# Reading a nanobody interface on a helix-turn-helix protein

An asparagine sits in a short loop between two helices of the target, a DNA-binding helix-turn-helix protein from Capnocytophaga. Its amide side chain can both donate and accept hydrogen bonds. The binder is a nanobody (VHH), with three variable loops called CDR1, CDR2 and CDR3.

Target sequence: MNNNEILERIKKIRNLRGVKQEYIALQMGMSQSTYSKIENGNQKLTFEVIEKIADVLNIPINHLTQKGIQIIL

Starting nanobody: QVQLVESGGGLVQAGDSLRLACAASGITVEDASVGWFRQAPGKEREYIARIGAFSNRTYYADSVKGRYTISRDNAKNTAYLQMNSLKPEDTANYYCAAAGYGGILRPGFELPYWGQGTQVTVSS

The two are predicted to dock like this:
């Protein structure tokens, strides 16, 4: 998957679980403003950032990166 | 039914160590994100440590970083919090919490599974 597809999936899962950007940013040790730039594609999405987001959402990383995966709540 | 039972608390002197245990049933700690929280009298519950289900990444609050270590023993279905160099400020009721796939460990009102707590008292 490309980065835009991964970001769209992150946003969908975060919203479905009612998780605010502020919570994820706090758990990653960054500002909400910085997280928002990443989630909206205005800052580089690195593999390390994807790993940390998956950890905060409590899902395997391939559930964010692999095509055809169905997200289970 | 999910149940978490904390143990290992007690009265100790400043500088001592304690190991808290969180024995789980109805949820497999190997597949769960497990966290520890503490609450001192008159204060809000503080999120102090977490171990992730899939990455095994750990998180520690700055107040305990370098002194506390979270771990799990999958064979015993138990998570641990090793607490070293204890200070009187660490006095609190300590709670474990666990969340399965996609669950979120949040302070306050989230619906992870919670234990009943174990008291740690550190005298000067």
């Amino acid at each position: 998957m490309n980065n835009n597809e991964i970001l769209e999936r992150i946003k969908k899962i975060r919203n479905l679980r009612g998780v605010k950007q502020e919570y994820i940013a706090l758990q990653m040790g960054m500002s909400q403003s910085t997280y928002s730039k990443i989630e909206n594609g205005n800052q580089k999405l690195t593999f390390e950032v994807i790993e940390k987001i998956a950890d905060v959402l409590n899902i395997p990383i391939n559930h964010l990166t692999q095509k055809g995966i169905q997200i289970i709540l | 039914q999910v149940q978490l039972v904390e143990s290992g608390g007690g009265l100790v002197q400043a500088g001592d160590s304690l190991r808290l245990a969180c024995a789980a049933s109805g949820i497999t700690v190997e597949d769960a994100s497990v966290g520890w929280f503490r609450q001192a009298p008159g204060k809000e519950r503080e999120y102090i440590a977490r171990i992730g289900a899939f990455s095994n990444r750990t998180y520690y609050a700055d107040s305990v970083k370098g002194r506390y270590t979270i771990s799990r023993d999958n064979a015993k279905n138990t998570a641990y919090l090793q607490m070293n160099s204890l200070k009187p400020e660490d006095t609190a009721n300590y709670y474990c919490a666990a969340a399965g796939y996609g669950g979120i460990l949040r302070p306050g009102f989230e619906l992870p599974y919670w234990g009943q707590g174990t008291q740690v008292t550190v005298s000067s």

All structures and binding effects here are computed, and none is a laboratory measurement. Residues are numbered sequentially along each chain, not by an antibody scheme. Every edit is to the binder, and each variant is built on the running best and compared with it. That is initially the starting design, whose position on the target is uncertain.

## 1. S33D+Y101L+G103Y

What happens when CDR1 gains an acid and two CDR3 side chains change?

Prediction: S33D+Y101L+G103Y is predicted to weaken binding. Neither design settles reliably on the target, so contacts cannot explain the loss, and no single edit can be blamed.

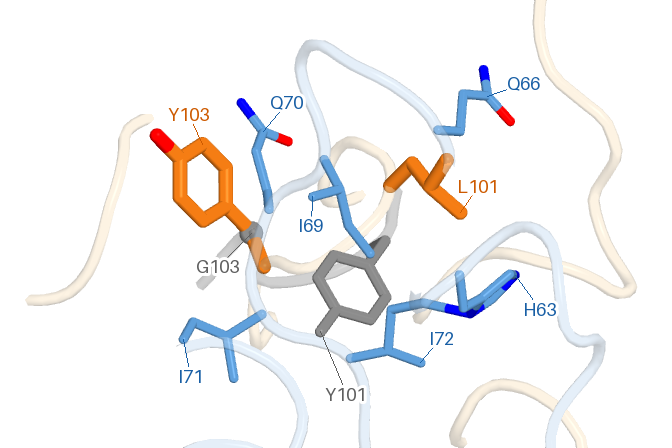
Y101L+G103Y near target H63, Q66 and I69 to I72, with the old binder overlaid on the new pose, old side chains gray, new ones orange and target residues blue. Throughout, dashed lines are the polar contacts of just the one model drawn; the description keeps to bonds found in a majority of the models.

## 2. Y101L

How does leucine at CDR3 position 101 fare alone?

Prediction: Y101L is expected to weaken binding. Leucine stays hydrophobic but lacks tyrosine's ring and hydroxyl. With both poses uncertain, it is unclear which matters.

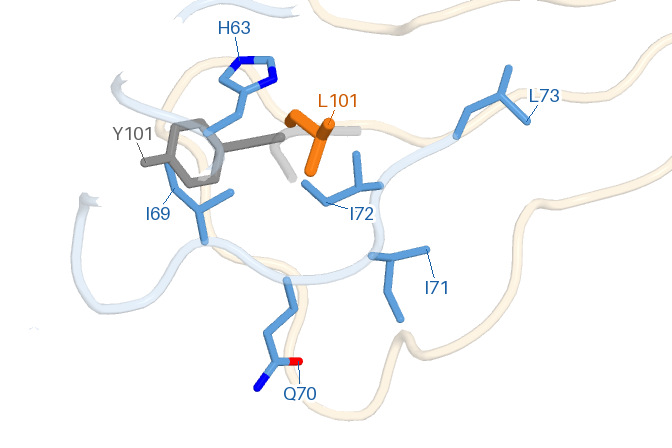
Y101L near target H63 and I69 to L73, with the old binder overlaid on the new pose.

## 3. L105V

What follows from shortening a leucine in CDR3?

Prediction: L105V weakens predicted binding. Valine branches closer to the backbone, but there are no dependable contacts to connect that to the result.

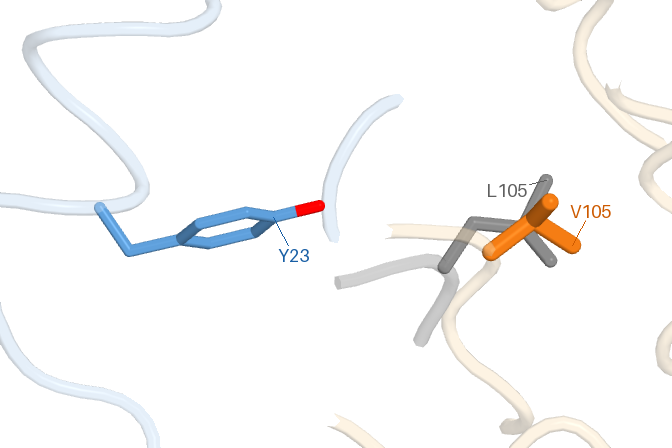
L105V beside target Y23.

## 4. G52K+A53G+A99G

What if CDR2 gains a lysine while CDR2 and CDR3 each trade an alanine for glycine?

Prediction: Together, these edits are predicted to weaken binding. The placement remains unresolved, and the effects of added charge and flexibility cannot be separated.

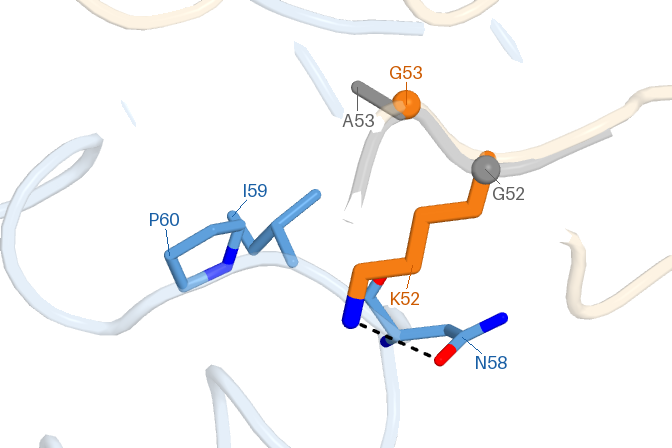
G52K+A53G near target N58, I59 and P60, with the old binder overlaid on the new pose.

## 5. Y101R

How does a positive charge do in place of this CDR3 tyrosine?

Prediction: Binding is modelled to weaken with Y101R. Again, neither pose is certain enough to show why. The starting design remains the running best.

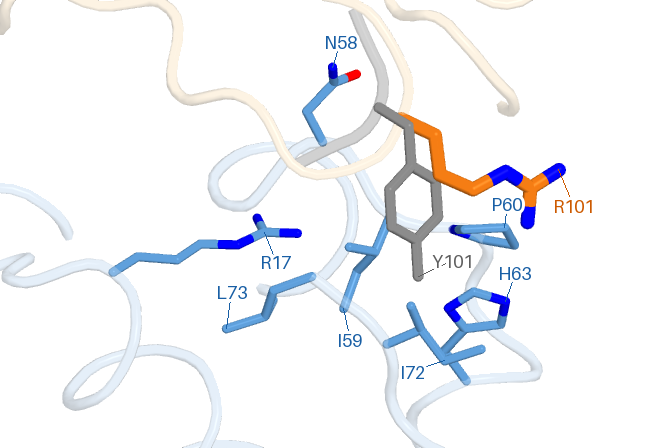
Y101R near target R17, N58, P60 and H63.

## 6. G52S

What does a serine do in place of glycine in CDR2?

Prediction: G52S is predicted to strengthen binding. The glycine version had no settled placement, whereas binder S52 now rests against target D55 and hydrogen-bonds to it. A small hydroxyl suits an exposed carboxylate and may help anchor the loop. This variant becomes the running best.

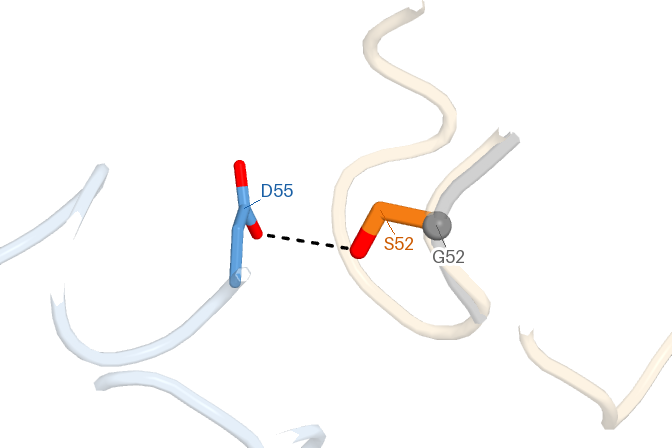
G52S beside target D55.

## 7. Y101R

How does the CDR3 arginine fare with S52 present?

Prediction: Here Y101R is expected to weaken binding sharply. Binder Y101 lies against target I59, P60 and H63 and hydrogen-bonds to H63. With arginine, the pose becomes uncertain. A flexible, charged chain is probably a poor substitute for a ring on this partly nonpolar surface.

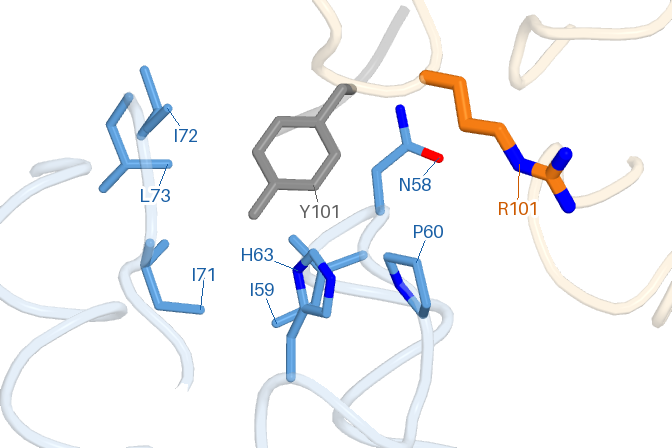
Y101R overlaid on the earlier pose, near target I59, P60 and H63.

## 8. A53L+G103L+I104V

What comes of adding leucines to CDR2 and CDR3 while trimming a CDR3 isoleucine?

Prediction: The combination is predicted to strengthen binding greatly. Binder position 53 still only grazes target N58, and position 103 keeps its backbone hydrogen bond to it. Where I104 touched target R17, Y23 and L57, V104 touches Y23, V56 and L57. Binder L105 gains a backbone hydrogen bond to target Q27, while Y101 loses contact with target I59.

CDR3 may sit better on this hydrophobic patch, although no edit can be credited individually. All three are carried forward.

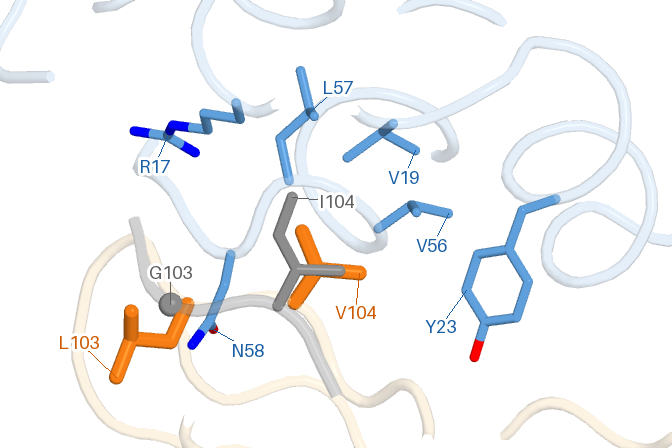
G103L+I104V near target R17, Y23, V56, L57 and N58.

## 9. R50K+Y101W+L105N

What about a lysine in CDR2, with a larger ring and an amide in CDR3?

Prediction: R50K+Y101W+L105N is modelled to weaken binding substantially. Beforehand, binder R50 lies against target Q27 and hydrogen-bonds to its side chain and backbone. Y101 contacts target P60, H63 and I72, and the L105 backbone bonds to target Y23 and Q27. Afterwards, no placement is reliable. Lysine's more limited hydrogen bonding or tryptophan's bulk could contribute, but the edits are not separated.

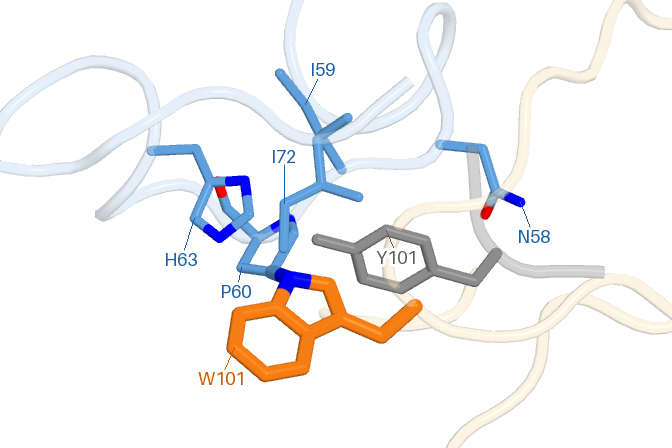
Y101W near target N58, P60, H63 and I72.

## 10. S55H

What is the effect of histidine at CDR2 position 55?

Prediction: S55H weakens predicted binding by a wide margin. Binder S55 hydrogen-bonds to target D55, and the variant has no clear pose. Histidine can also donate a hydrogen bond, but its ring may be too large to reproduce serine's geometry.

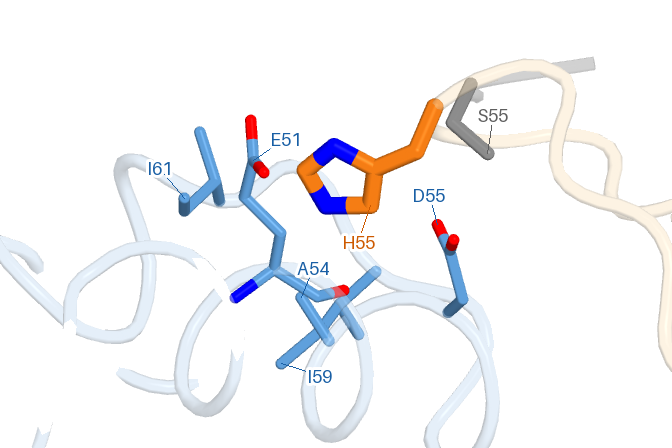
S55H overlaid on the earlier pose, near target E51, A54 and D55.

## 11. A99L

How does a larger hydrophobic residue do early in CDR3?

Prediction: A99L is expected to weaken binding considerably. Binder A99 hydrogen-bonds through its backbone to target N58, and leucine leaves the pose in doubt. The backbone groups are unchanged, so the extra bulk probably disturbs their approach.

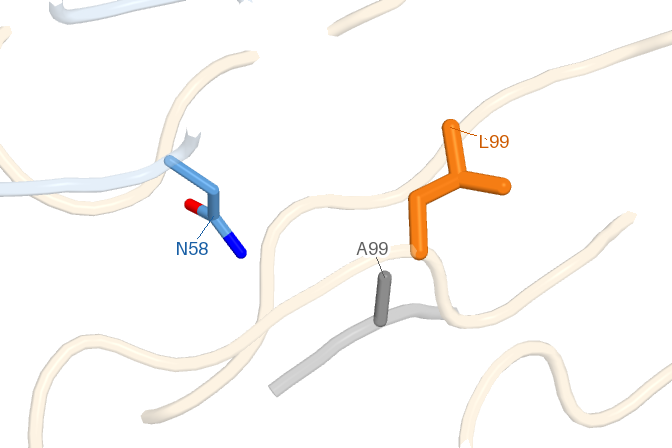
A99L overlaid on the earlier pose, beside target N58.

## 12. S52H

What happens when histidine takes CDR2 position 52?

Prediction: Binding is predicted to weaken markedly with S52H. Binder S52 sits against target D55, but the histidine variant finds no dependable placement. Since serine also outperforms glycine, this position seems to suit a small polar side chain.

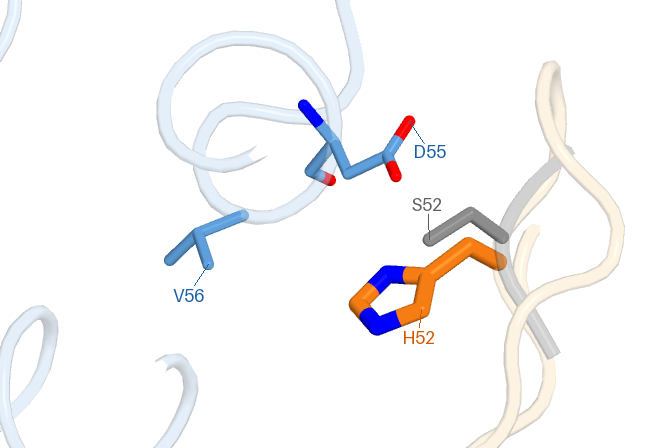
S52H near target D55 and V56.

## 13. P107G

What if a CDR3 proline becomes glycine?

Prediction: P107G is modelled to weaken binding greatly. Binder P107 only brushes target Y23, and G107 makes no lasting contact. Neighbouring binder R106 also loses its packing against Y23. Proline's rigidity may hold the loop in a useful shape.

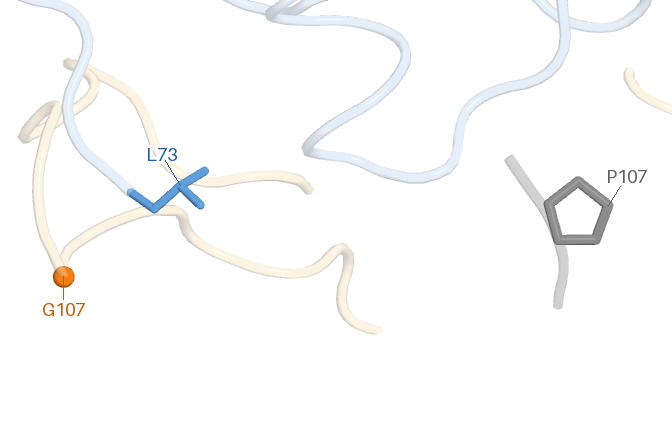
P107G near target L73, with the old binder overlaid on the new pose.

## 14. E30S

What does removing a negative charge from CDR1 do?

Prediction: E30S is predicted to strengthen binding. Neither residue touches the target consistently. Elsewhere, binder S55 gains packing against target E51, and V104 loses contact with target Y23. These shifts do not clearly explain the gain. The edit joins the running best.

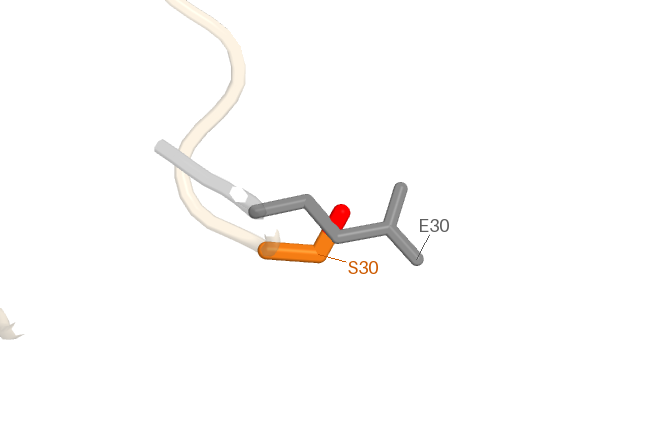
E30S, with no target residue close enough to be drawn.

## 15. P107G

How does glycine at CDR3 position 107 fare with S30 present?

Prediction: P107G again weakens predicted binding sharply. Proline's light touch on target Y23 gives way to an uncertain pose overall. So large a loss from so small a contact supports a role in shaping the loop.

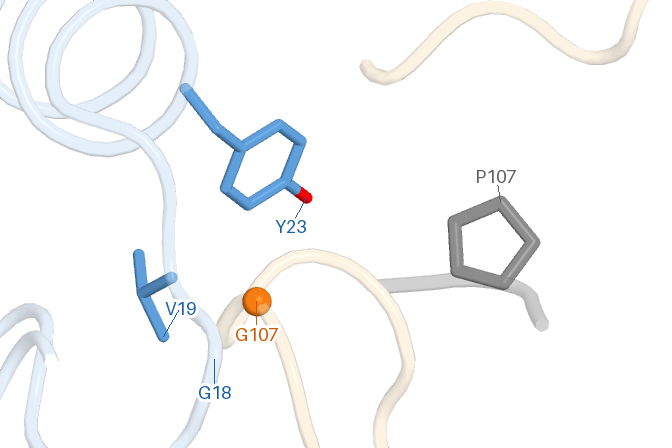
P107G overlaid on the earlier pose, near target G18, V19 and Y23.

## 16. Y101K

How does lysine compare with tyrosine at CDR3 position 101?

Prediction: Y101K is expected to weaken binding severely. Binder Y101 covers target P60 and H63 and hydrogen-bonds to H63, whereas the lysine variant cannot be placed reliably. Tyrosine's pairing of a flat ring with a hydroxyl may be what every replacement tried here lacks.

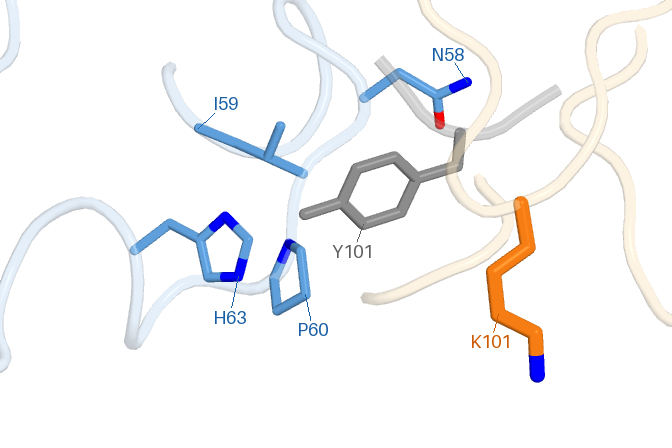
Y101K overlaid on the earlier pose, near target N58, I59, P60 and H63.

## What this target wants from a binder

The best design overall is variant 14, carrying E30S+G52S+A53L+G103L+I104V. It is predicted to bind far more strongly than the start, with a well-defined modelled interface.

Final sequence: QVQLVESGGGLVQAGDSLRLACAASGITVSDASVGWFRQAPGKEREYIARISLFSNRTYYADSVKGRYTISRDNAKNTAYLQMNSLKPEDTANYYCAAAGYGLVLRPGFELPYWGQGTQVTVSS

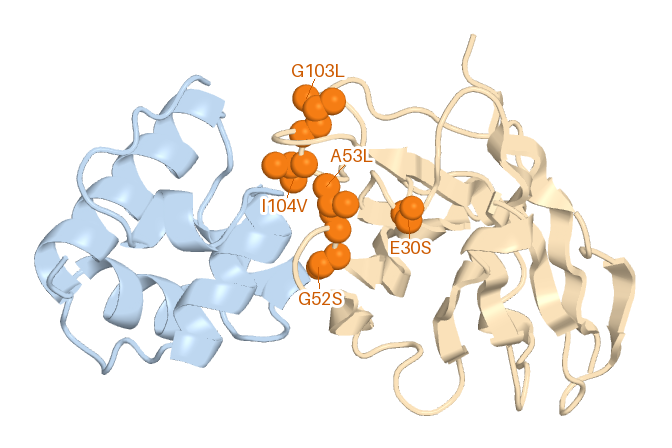
The whole final complex, with the target pale blue, the binder pale orange and side chains that differ from the start as orange spheres.

The predictions favor a CDR3 that brings its backbone close to target N58. Binder residues 99, 100, 102 and 103 all hydrogen-bond to it through their backbones, joined by S33 from CDR1. Small alanine suits binder position 99, and rigid proline suits 107. Binder position 101 favors tyrosine against target P60 and H63, while hydrophobic V104 covers target V56 and L57.

Around target D55, the predictions favor small hydroxyl side chains at binder positions 52 and 55, with binder Y59 adding another hydrogen bond. Target Q27 is held by binder R50, framework Y47 and the L105 backbone. Serine is preferred to glutamate at binder position 30, for reasons that remain unclear.

Other contacts are never tested by an edit. Binder F54 lies across target N58, I59 and P60, and R106 contacts target Y23 and the G18 backbone. Binder R57 forms salt bridges with target E48 and E51, though it also sits near the like charge of target K52.

The predictions argue against histidine at binder position 52 or 55, leucine at 99, glycine at 107, and leucine or a positive charge in place of Y101.